Antibody Fv variants against an Aquificaceae DUF2325 domain-containing protein

The target is a DUF2325 domain-containing protein from Aquificaceae: MKVVVLGGHDRLKVHVSNIARRYGLQIEFINKETQNNIDSALACADWVLVFTSLVGHNMVKLAKRYAGERCIFCKGHGVCALEREIKKLMDRYEEDHIDT

Starting Fv, with heavy (HC) and light (LC) chains each numbered sequentially: VH: QVQLVQSGAEVKKPGASVKVSCKASRYFFTLSSINWMRQAPGQGLEWMGWIAIYSPEPTYADKFQGRVTFTLDTSISTAYMELSRLRSDDTAVYYCARTPSGPSSYDKIKWGQGTLVTVSS VL: DVVMTQSPLSLPVTLGQPASISCRSSQSLSASDEFLFVHWYLQKPGQSPQLLIYLASNRNWGVPDRFSGSGSGTDFTLKISRVEAEDVGVYYCMQSLLAPLTFGQGTKLEIK

Structure prediction before any mutation:
Amino acid sequence: MKVVVLGGHDRLKVHVSNIARRYGLQIEFINKETQNNIDSALACADWVLVFTSLVGHNMVKLAKRYAGERCIFCKGHGVCALEREIKKLMDRYEEDHIDT
Amino acid sequence: QVQLVQSGAEVKKPGASVKVSCKASRYFFTLSSINWMRQAPGQGLEWMGWIAIYSPEPTYADKFQGRVTFTLDTSISTAYMELSRLRSDDTAVYYCARTPSGPSSYDKIKWGQGTLVTVSS
Amino acid sequence: DVVMTQSPLSLPVTLGQPASISCRSSQSLSASDEFLFVHWYLQKPGQSPQLLIYLASNRNWGVPDRFSGSGSGTDFTLKISRVEAEDVGVYYCMQSLLAPLTFGQGTKLEIK
């Protein structure tokens, strides 16, 4: 499962890697509008976590255009907020697959 | 398997409103979104918009902005589409469809059976 | 908005013969080299649309192997190797790369 995380400080990159390993996820962290392949990352993501206090209007528009149905608009910032939102997503993912 | 069951056909006069329901059989809130489409008699499919489920946020196609409202009732696993100020050219079959969370789940898309809405004086 | 253009719009076919339906998009539907965000639906008479092919070339569960999809960039093709009576209906291509989601005009397949 591929997750894109929009917003956050560069210091979160290590924590993103640790969370990805802990949950068995592919996580792409995007915190700069100048990063290459943003469009492709959004389009190919299963989920996009948007930290609304940490991203500009252009990033929100781009996320909605490519992945609007898969966007989760998150409050907060930092490692605790990121892990909390990932845990919520993984808990709902497990519920989705209980009867299959 | 998730099934989507829509409300029955409706006949409305111009200027009225219609509210179409779309009930999921199970696990409504494990979906990423509910899409709404319509099809006028003898015409193709037209996307009206979607409502995201995890972070409920409607998105409306420009043509319908200001006339359409998407809502959810999570307690009964039901999505609603309400179209106001009806005109005769709003006569169509209206469909709901569940949309997958991403490319890895696209084989799980399902459509409701459709709801005919007829607008006539 | 991405415009999806189908051809032909009407397709009379003899039972047992092949059929081919083309769909062209106004912009590339590729995101990375990984996915093509085009899908094919069949709407049989009196029924809801049903998914045949997703992401250009993947058959949905229960779809016979006589259906195949291909394409690249902006040009996509649905093929039926041997048309059967149950294949009658209207075929739509649809793109899911960008909102608003858009459909082709439809191709009505009929038996001669």

All structures and outcomes here come from computational prediction, not from measurement.

The first variant carries HC Trp50Tyr in CDR-H2, where the tryptophan lies against target Gly68 and Glu69. The substitution is expected to raise affinity over the starting Fv. The tyrosine stays on Glu69, which also gains a hydrogen bond from HC Ser33, while HC Leu31 reaches target Leu89 and HC Tyr54 leaves target Arg92. The smaller ring may let the glutamate settle closer to CDR-H1. This variant becomes the parent.

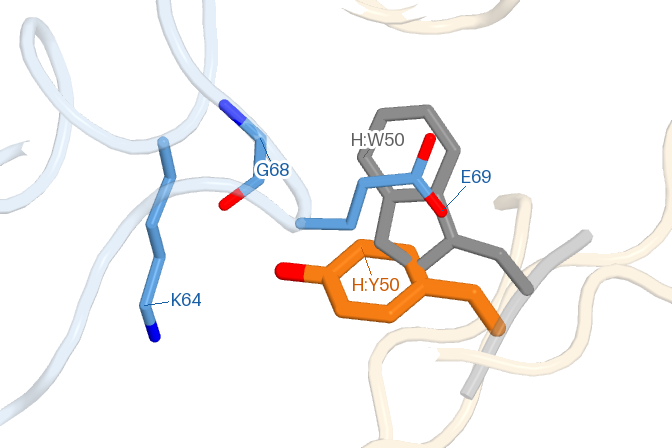
HC Trp50Tyr, with the old side chain in gray, the new one in orange, and target Lys64, Gly68 and Glu69 in blue. Throughout, dashed lines are the polar contacts of just the one model drawn; the text goes by what most predictions agree on, which may be fewer bonds.

HC Ser55Asn replaces a CDR-H2 serine that only grazes target Cys71 and Phe73. The predicted outcome for target engagement is a loss. The asparagine hydrogen-bonds to the Cys71 backbone and rests on Phe73, but neighboring HC Tyr54 gives up target Glu69 and Cys71 for Arg92. The new bond may not repay that rearrangement, and the serine stays.

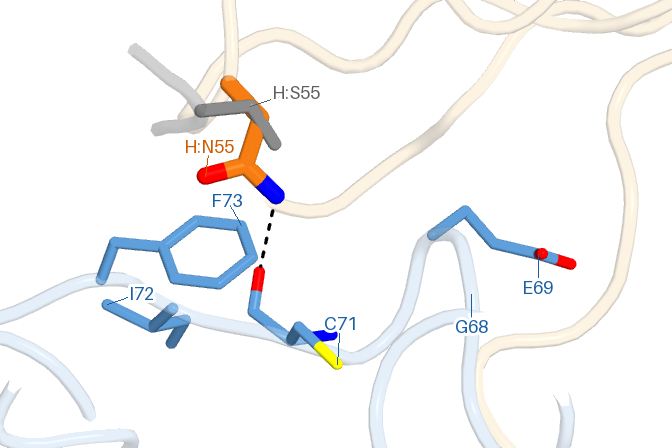
HC Ser55Asn with target Gly68, Glu69, Cys71, Ile72 and Phe73.

LC Leu97Met changes a CDR-L3 leucine that sits against target Tyr66. This variant is predicted to bind more loosely than the parent. Methionine keeps Tyr66 and adds target Ala43, so the contacts do not explain the result. One possibility is that its flexible chain costs more to hold in place.

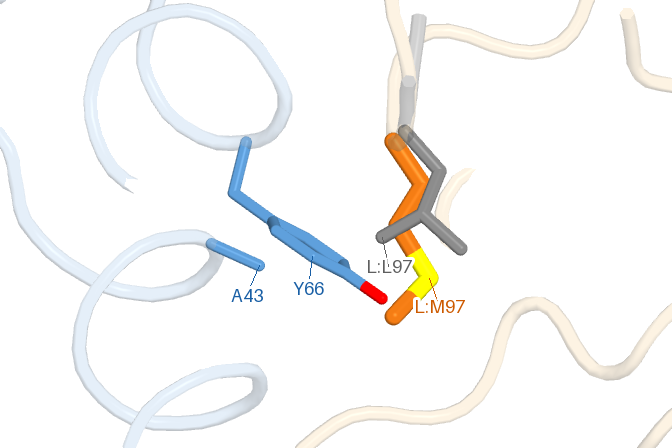
LC Leu97Met with target Ala43 and Tyr66.

HC Gly102Asn is paired with LC Leu97Gly. The CDR-H3 glycine brushes target Arg70, and the leucine contacts target Tyr66. When the pair is modeled, the complex is strongly destabilized. No reliable pose emerges, so new contacts cannot be assigned. Crowding in CDR-H3 or removal of the leucine's hydrophobic surface could each contribute.

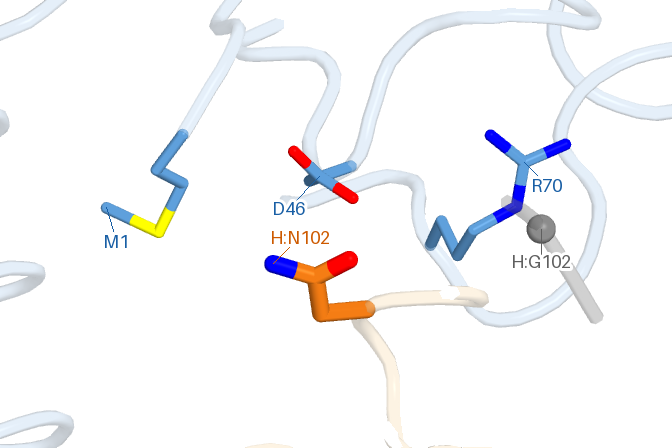
HC Gly102Asn, with the variant laid onto the parent's pose, near target Met1, Asp46 and Arg70.

HC Leu31Tyr comes with LC Leu98Trp. HC Leu31 in CDR-H1 contacts target Trp47, Leu89, Arg92 and Tyr93, and its backbone hydrogen-bonds to target Asp96. LC Leu98 in CDR-L3 lies on target Arg65 and Tyr66. Modeling suggests that the binder loses much of its affinity. Its placement is uncertain. Large rings may overfill sites that suit leucine, though the two effects cannot be separated.

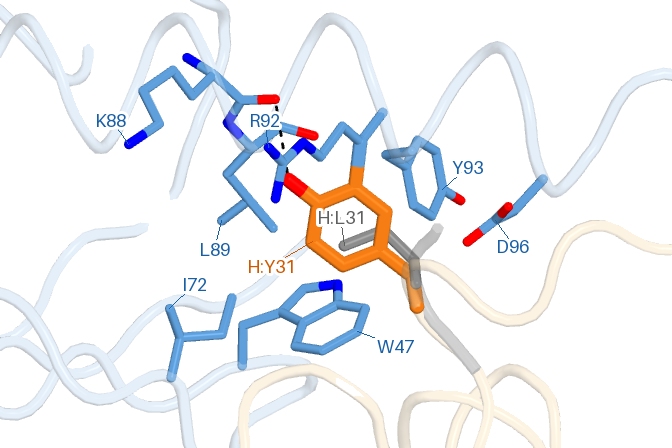
HC Leu31Tyr with target residues including Trp47, Leu89, Arg92, Tyr93 and Asp96.

HC Asn35Ser is combined with HC Tyr54His. The CDR-H1 asparagine hydrogen-bonds to target Glu69, while the CDR-H2 tyrosine bonds to the Glu69 backbone and touches target Trp47, Glu69, Cys71 and Ile72. Together the substitutions are expected to lower affinity. Serine makes no steady contact, and histidine keeps only Trp47 and the backbone bond. Either side chain may be too short to do its predecessor's job.

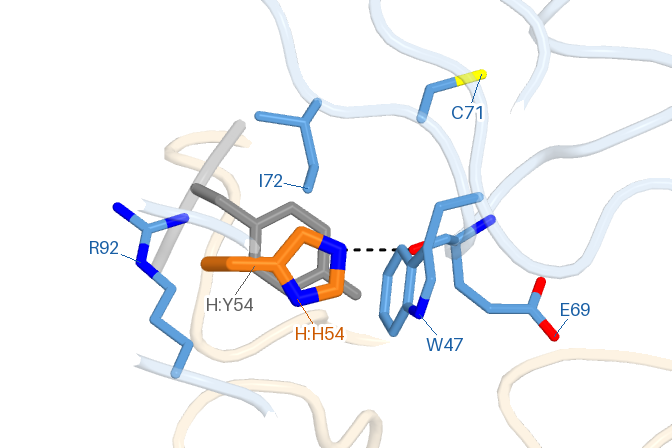
HC Tyr54His with target Trp47, Glu69, Cys71, Ile72 and Arg92.

LC Phe35Tyr adds a hydroxyl to a CDR-L1 ring that rests on target Cys44. The computed outcome for engagement is a loss. The ring stays on Cys44, and HC Thr99 gains a hydrogen bond to target Glu69, but HC Tyr54 and Ser101 lose packing against that glutamate. The hydroxyl finds no target partner and may be costly to remove from water.

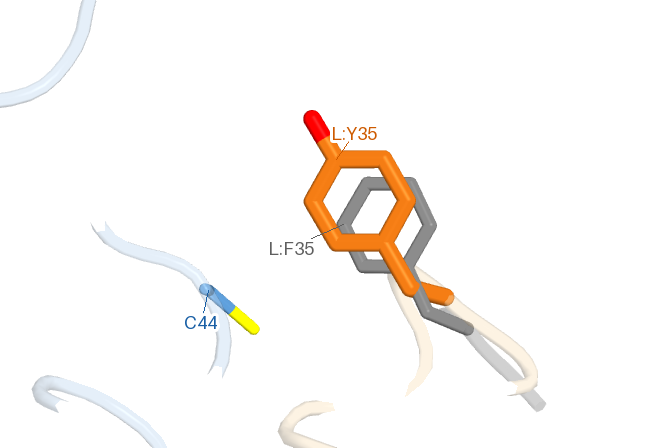
LC Phe35Tyr with target Cys44.

LC Pro100Ser alters a CDR-L3 proline that has no consistent contact with the target. This variant is predicted to bind more tightly than the parent. The serine has no such contact either, so the contacts offer no explanation. A freer backbone might help the adjacent LC residues fit against target Arg65 and Tyr66. The new parent carries HC Trp50Tyr and LC Pro100Ser.

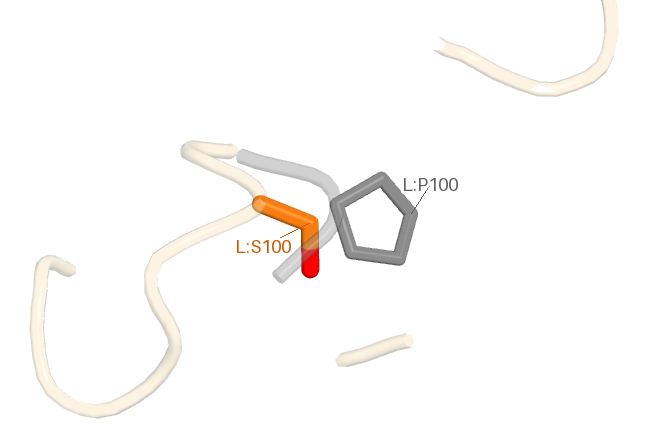
LC Pro100Ser, with no target residue near enough to draw.

HC Gly102Ile puts a branched side chain where the glycine skims target Ala45, Asp46 and Arg70. When it is modeled, the complex is destabilized. Isoleucine finds no lasting contact, and HC Ser101 no longer lies against Arg70. This part of CDR-H3 probably depends on glycine's small size or backbone freedom.

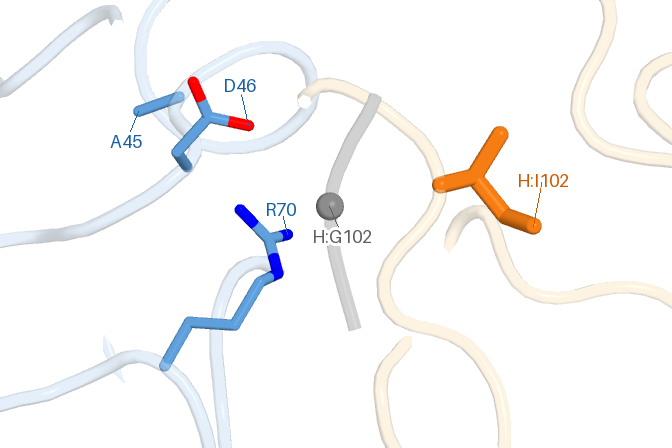
HC Gly102Ile with target Ala45, Asp46 and Arg70.

HC Tyr50His replaces a tyrosine that, in this parent, covers target Gly68 and Glu69 and hydrogen-bonds to the Glu69 backbone. Modeling suggests that the binder loses affinity. Histidine touches both residues but lacks the bond, and HC Ser101 loses its packing against target Arg70. Tyrosine is kept, and may suit the site by reaching farther than histidine with less bulk than tryptophan.

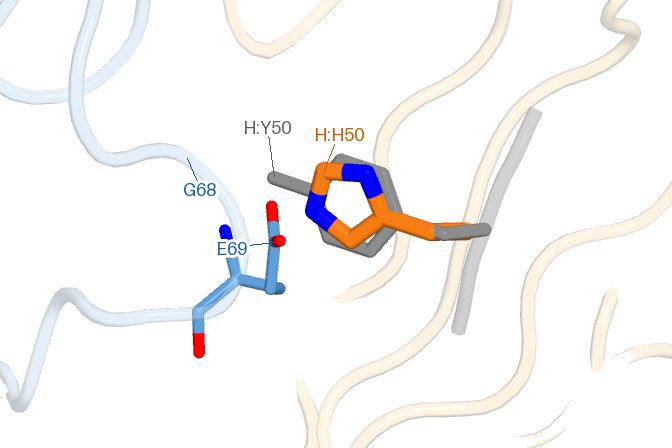
HC Tyr50His with target Gly68 and Glu69.

HC Pro103Tyr changes a CDR-H3 proline that presses on target Cys44. The substitution is expected to lower affinity sharply. The tyrosine has no settled contact, the binder shifts on the target, and LC Leu97 comes away from target Tyr66. Proline likely provides both a loop shape and a compact surface that tyrosine cannot reproduce.

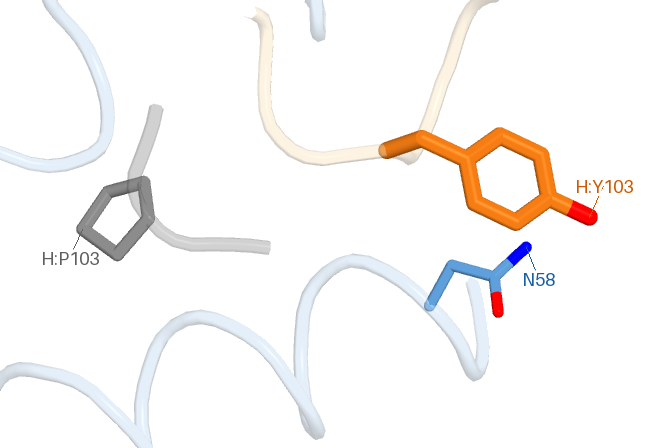
HC Pro103Tyr, with the parent laid onto the variant's pose, near target Asn58.

HC Phe28Ile is paired with LC Ala31Met. The CDR-H1 phenylalanine just reaches target Asp96, and the CDR-L1 alanine sits on target Ser40. The predicted outcome for engagement is an improvement. Isoleucine remains peripheral, while methionine spans target Asp39, Ser40 and Tyr66. Hydrogen bonds appear from LC Ser32 to Ser40 and from HC Lys108 to the Asp96 backbone, though the HC Ser104 backbone loses one to target Asp46. Methionine's wider reach is a plausible contributor, but neither substitution is tested alone. Both pass into the parent.

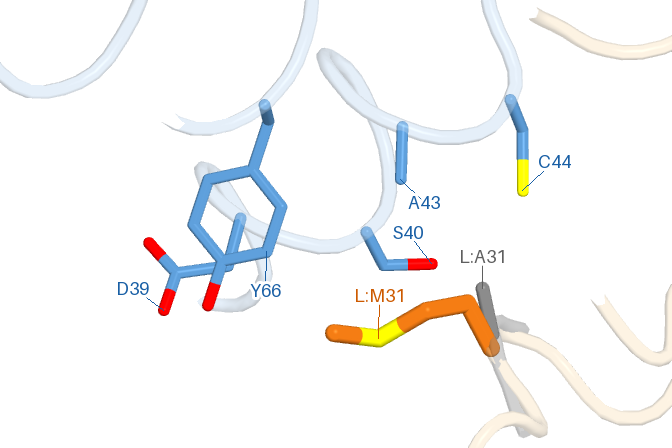
LC Ala31Met with target Asp39, Ser40, Ala43, Cys44 and Tyr66.

HC Thr99Tyr and HC Ser104Arg both fall in CDR-H3, where the threonine grazes target Glu69 and the serine hydrogen-bonds to target Asp46. This variant is predicted to bind far more loosely than the parent. Tyrosine still only grazes Glu69. Arginine forms a salt bridge with Asp46, touches target Lys2 and bonds to the backbone of target Cys44, but HC Ser101 loses its hold on target Glu69 and Arg70. That disturbance, which either substitution could cause, may outweigh the added contacts.

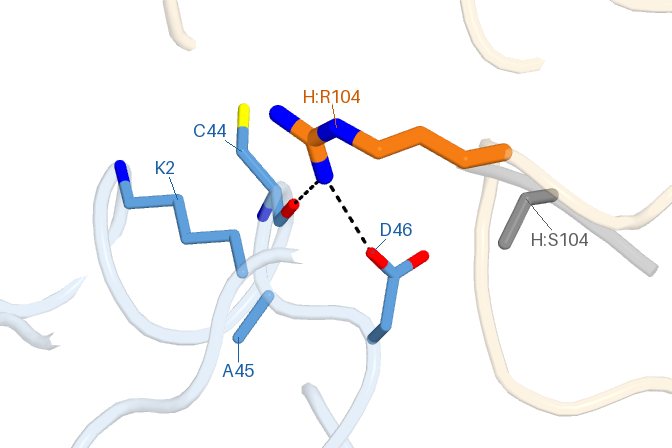
HC Ser104Arg with target Lys2, Cys44, Ala45 and Asp46.

HC Tyr54His now appears alone, in a parent whose tyrosine lightly touches target Cys71, Ile72, Phe73 and Arg92. When it is modeled, the complex is destabilized. Histidine meets target Trp47 and Ile72 and bonds to the backbone of target Glu69, so local contacts do not account for the loss. The cost may lie farther away, where hydrogen bonds from HC Lys108 to target Asp96 and from LC Ser32 to target Ser40 disappear.

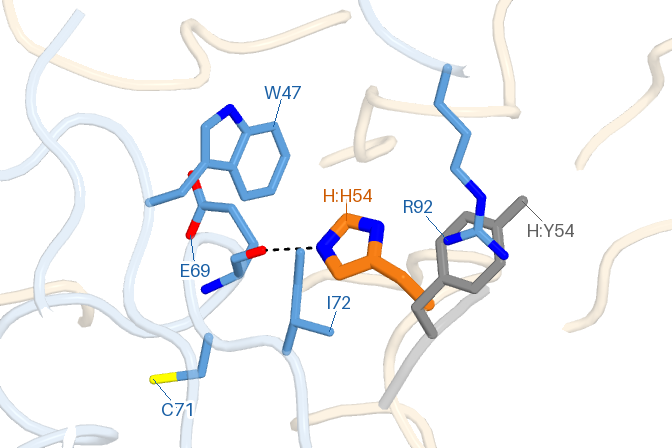
HC Tyr54His beside target Trp47, Glu69, Cys71, Ile72 and Arg92.

HC Ser101Trp replaces a CDR-H3 serine that lies against target Glu69 and Arg70 and hydrogen-bonds to the arginine. Modeling suggests a large loss of affinity. Tryptophan only brushes the two residues, the bond is gone, and HC Lys108 lets go of target Asp96. The indole is probably too large for the space the serine occupies.

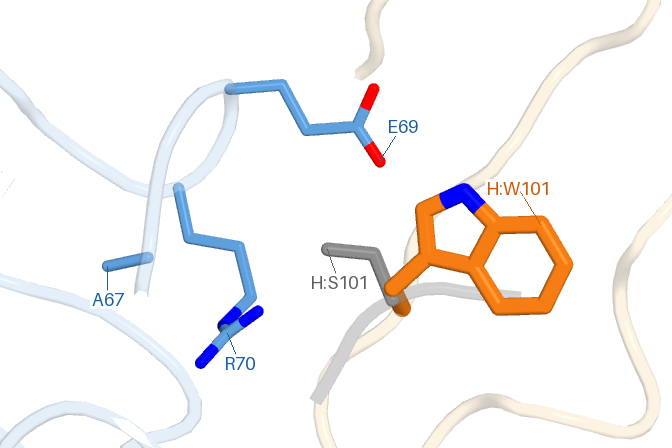
HC Ser101Trp with target Ala67, Glu69 and Arg70.

The best design of the series carries HC Phe28Ile, HC Trp50Tyr, LC Ala31Met and LC Pro100Ser. It is predicted to bind far better than the starting Fv, and its interface is modeled with confidence.

Its sequence is: VH: QVQLVQSGAEVKKPGASVKVSCKASRYIFTLSSINWMRQAPGQGLEWMGYIAIYSPEPTYADKFQGRVTFTLDTSISTAYMELSRLRSDDTAVYYCARTPSGPSSYDKIKWGQGTLVTVSS VL: DVVMTQSPLSLPVTLGQPASISCRSSQSLSMSDEFLFVHWYLQKPGQSPQLLIYLASNRNWGVPDRFSGSGSGTDFTLKISRVEAEDVGVYYCMQSLLASLTFGQGTKLEIK

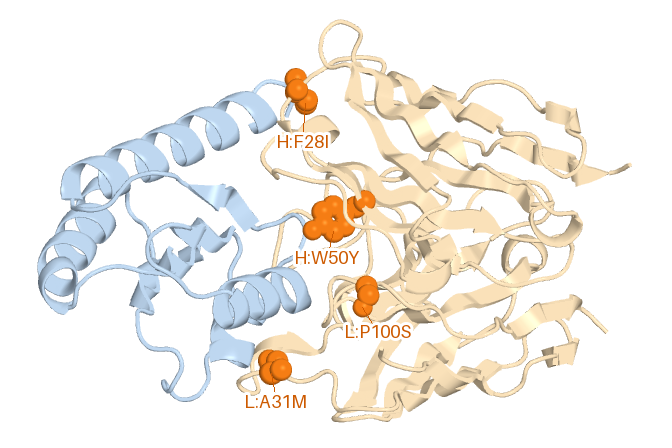
The final complex, with the target in pale blue, the binder in pale orange, and side chains that differ from the start as orange spheres.

The predictions favor a binder that surrounds target Glu69 with polar partners: hydrogen bonds from HC Ser33 and Asn35, a salt bridge from HC Arg98, and the ring of HC Tyr50 alongside. They favor compact residues in the middle of CDR-H3, with HC Ser101 bonding to target Arg70, glycine at HC 102, HC Pro103 against target Cys44 to Asp46, and HC Ser104 bonding to Asp46. HC Ser55 and Pro56 cover target Phe73, and HC Lys108 reaches the backbone of target Asp96.

On the light chain, the favored surface is mostly hydrophobic. LC Phe35 and Phe37 meet target Cys44, and LC Met31, Leu97 and Leu98 gather around target Tyr66. Hydrogen bonds join LC Ser32 to target Ser40 and the LC Ala99 backbone to that of target Arg65, and serine is preferred to proline at LC 100.

The predictions disfavor bulky side chains at HC 101 to 103, histidine at HC 50 or 54, asparagine at HC 55, tyrosine at LC 35 and methionine at LC 97. They also caution against judging a substitution by its new hydrogen bond or salt bridge when existing contacts are lost along with it.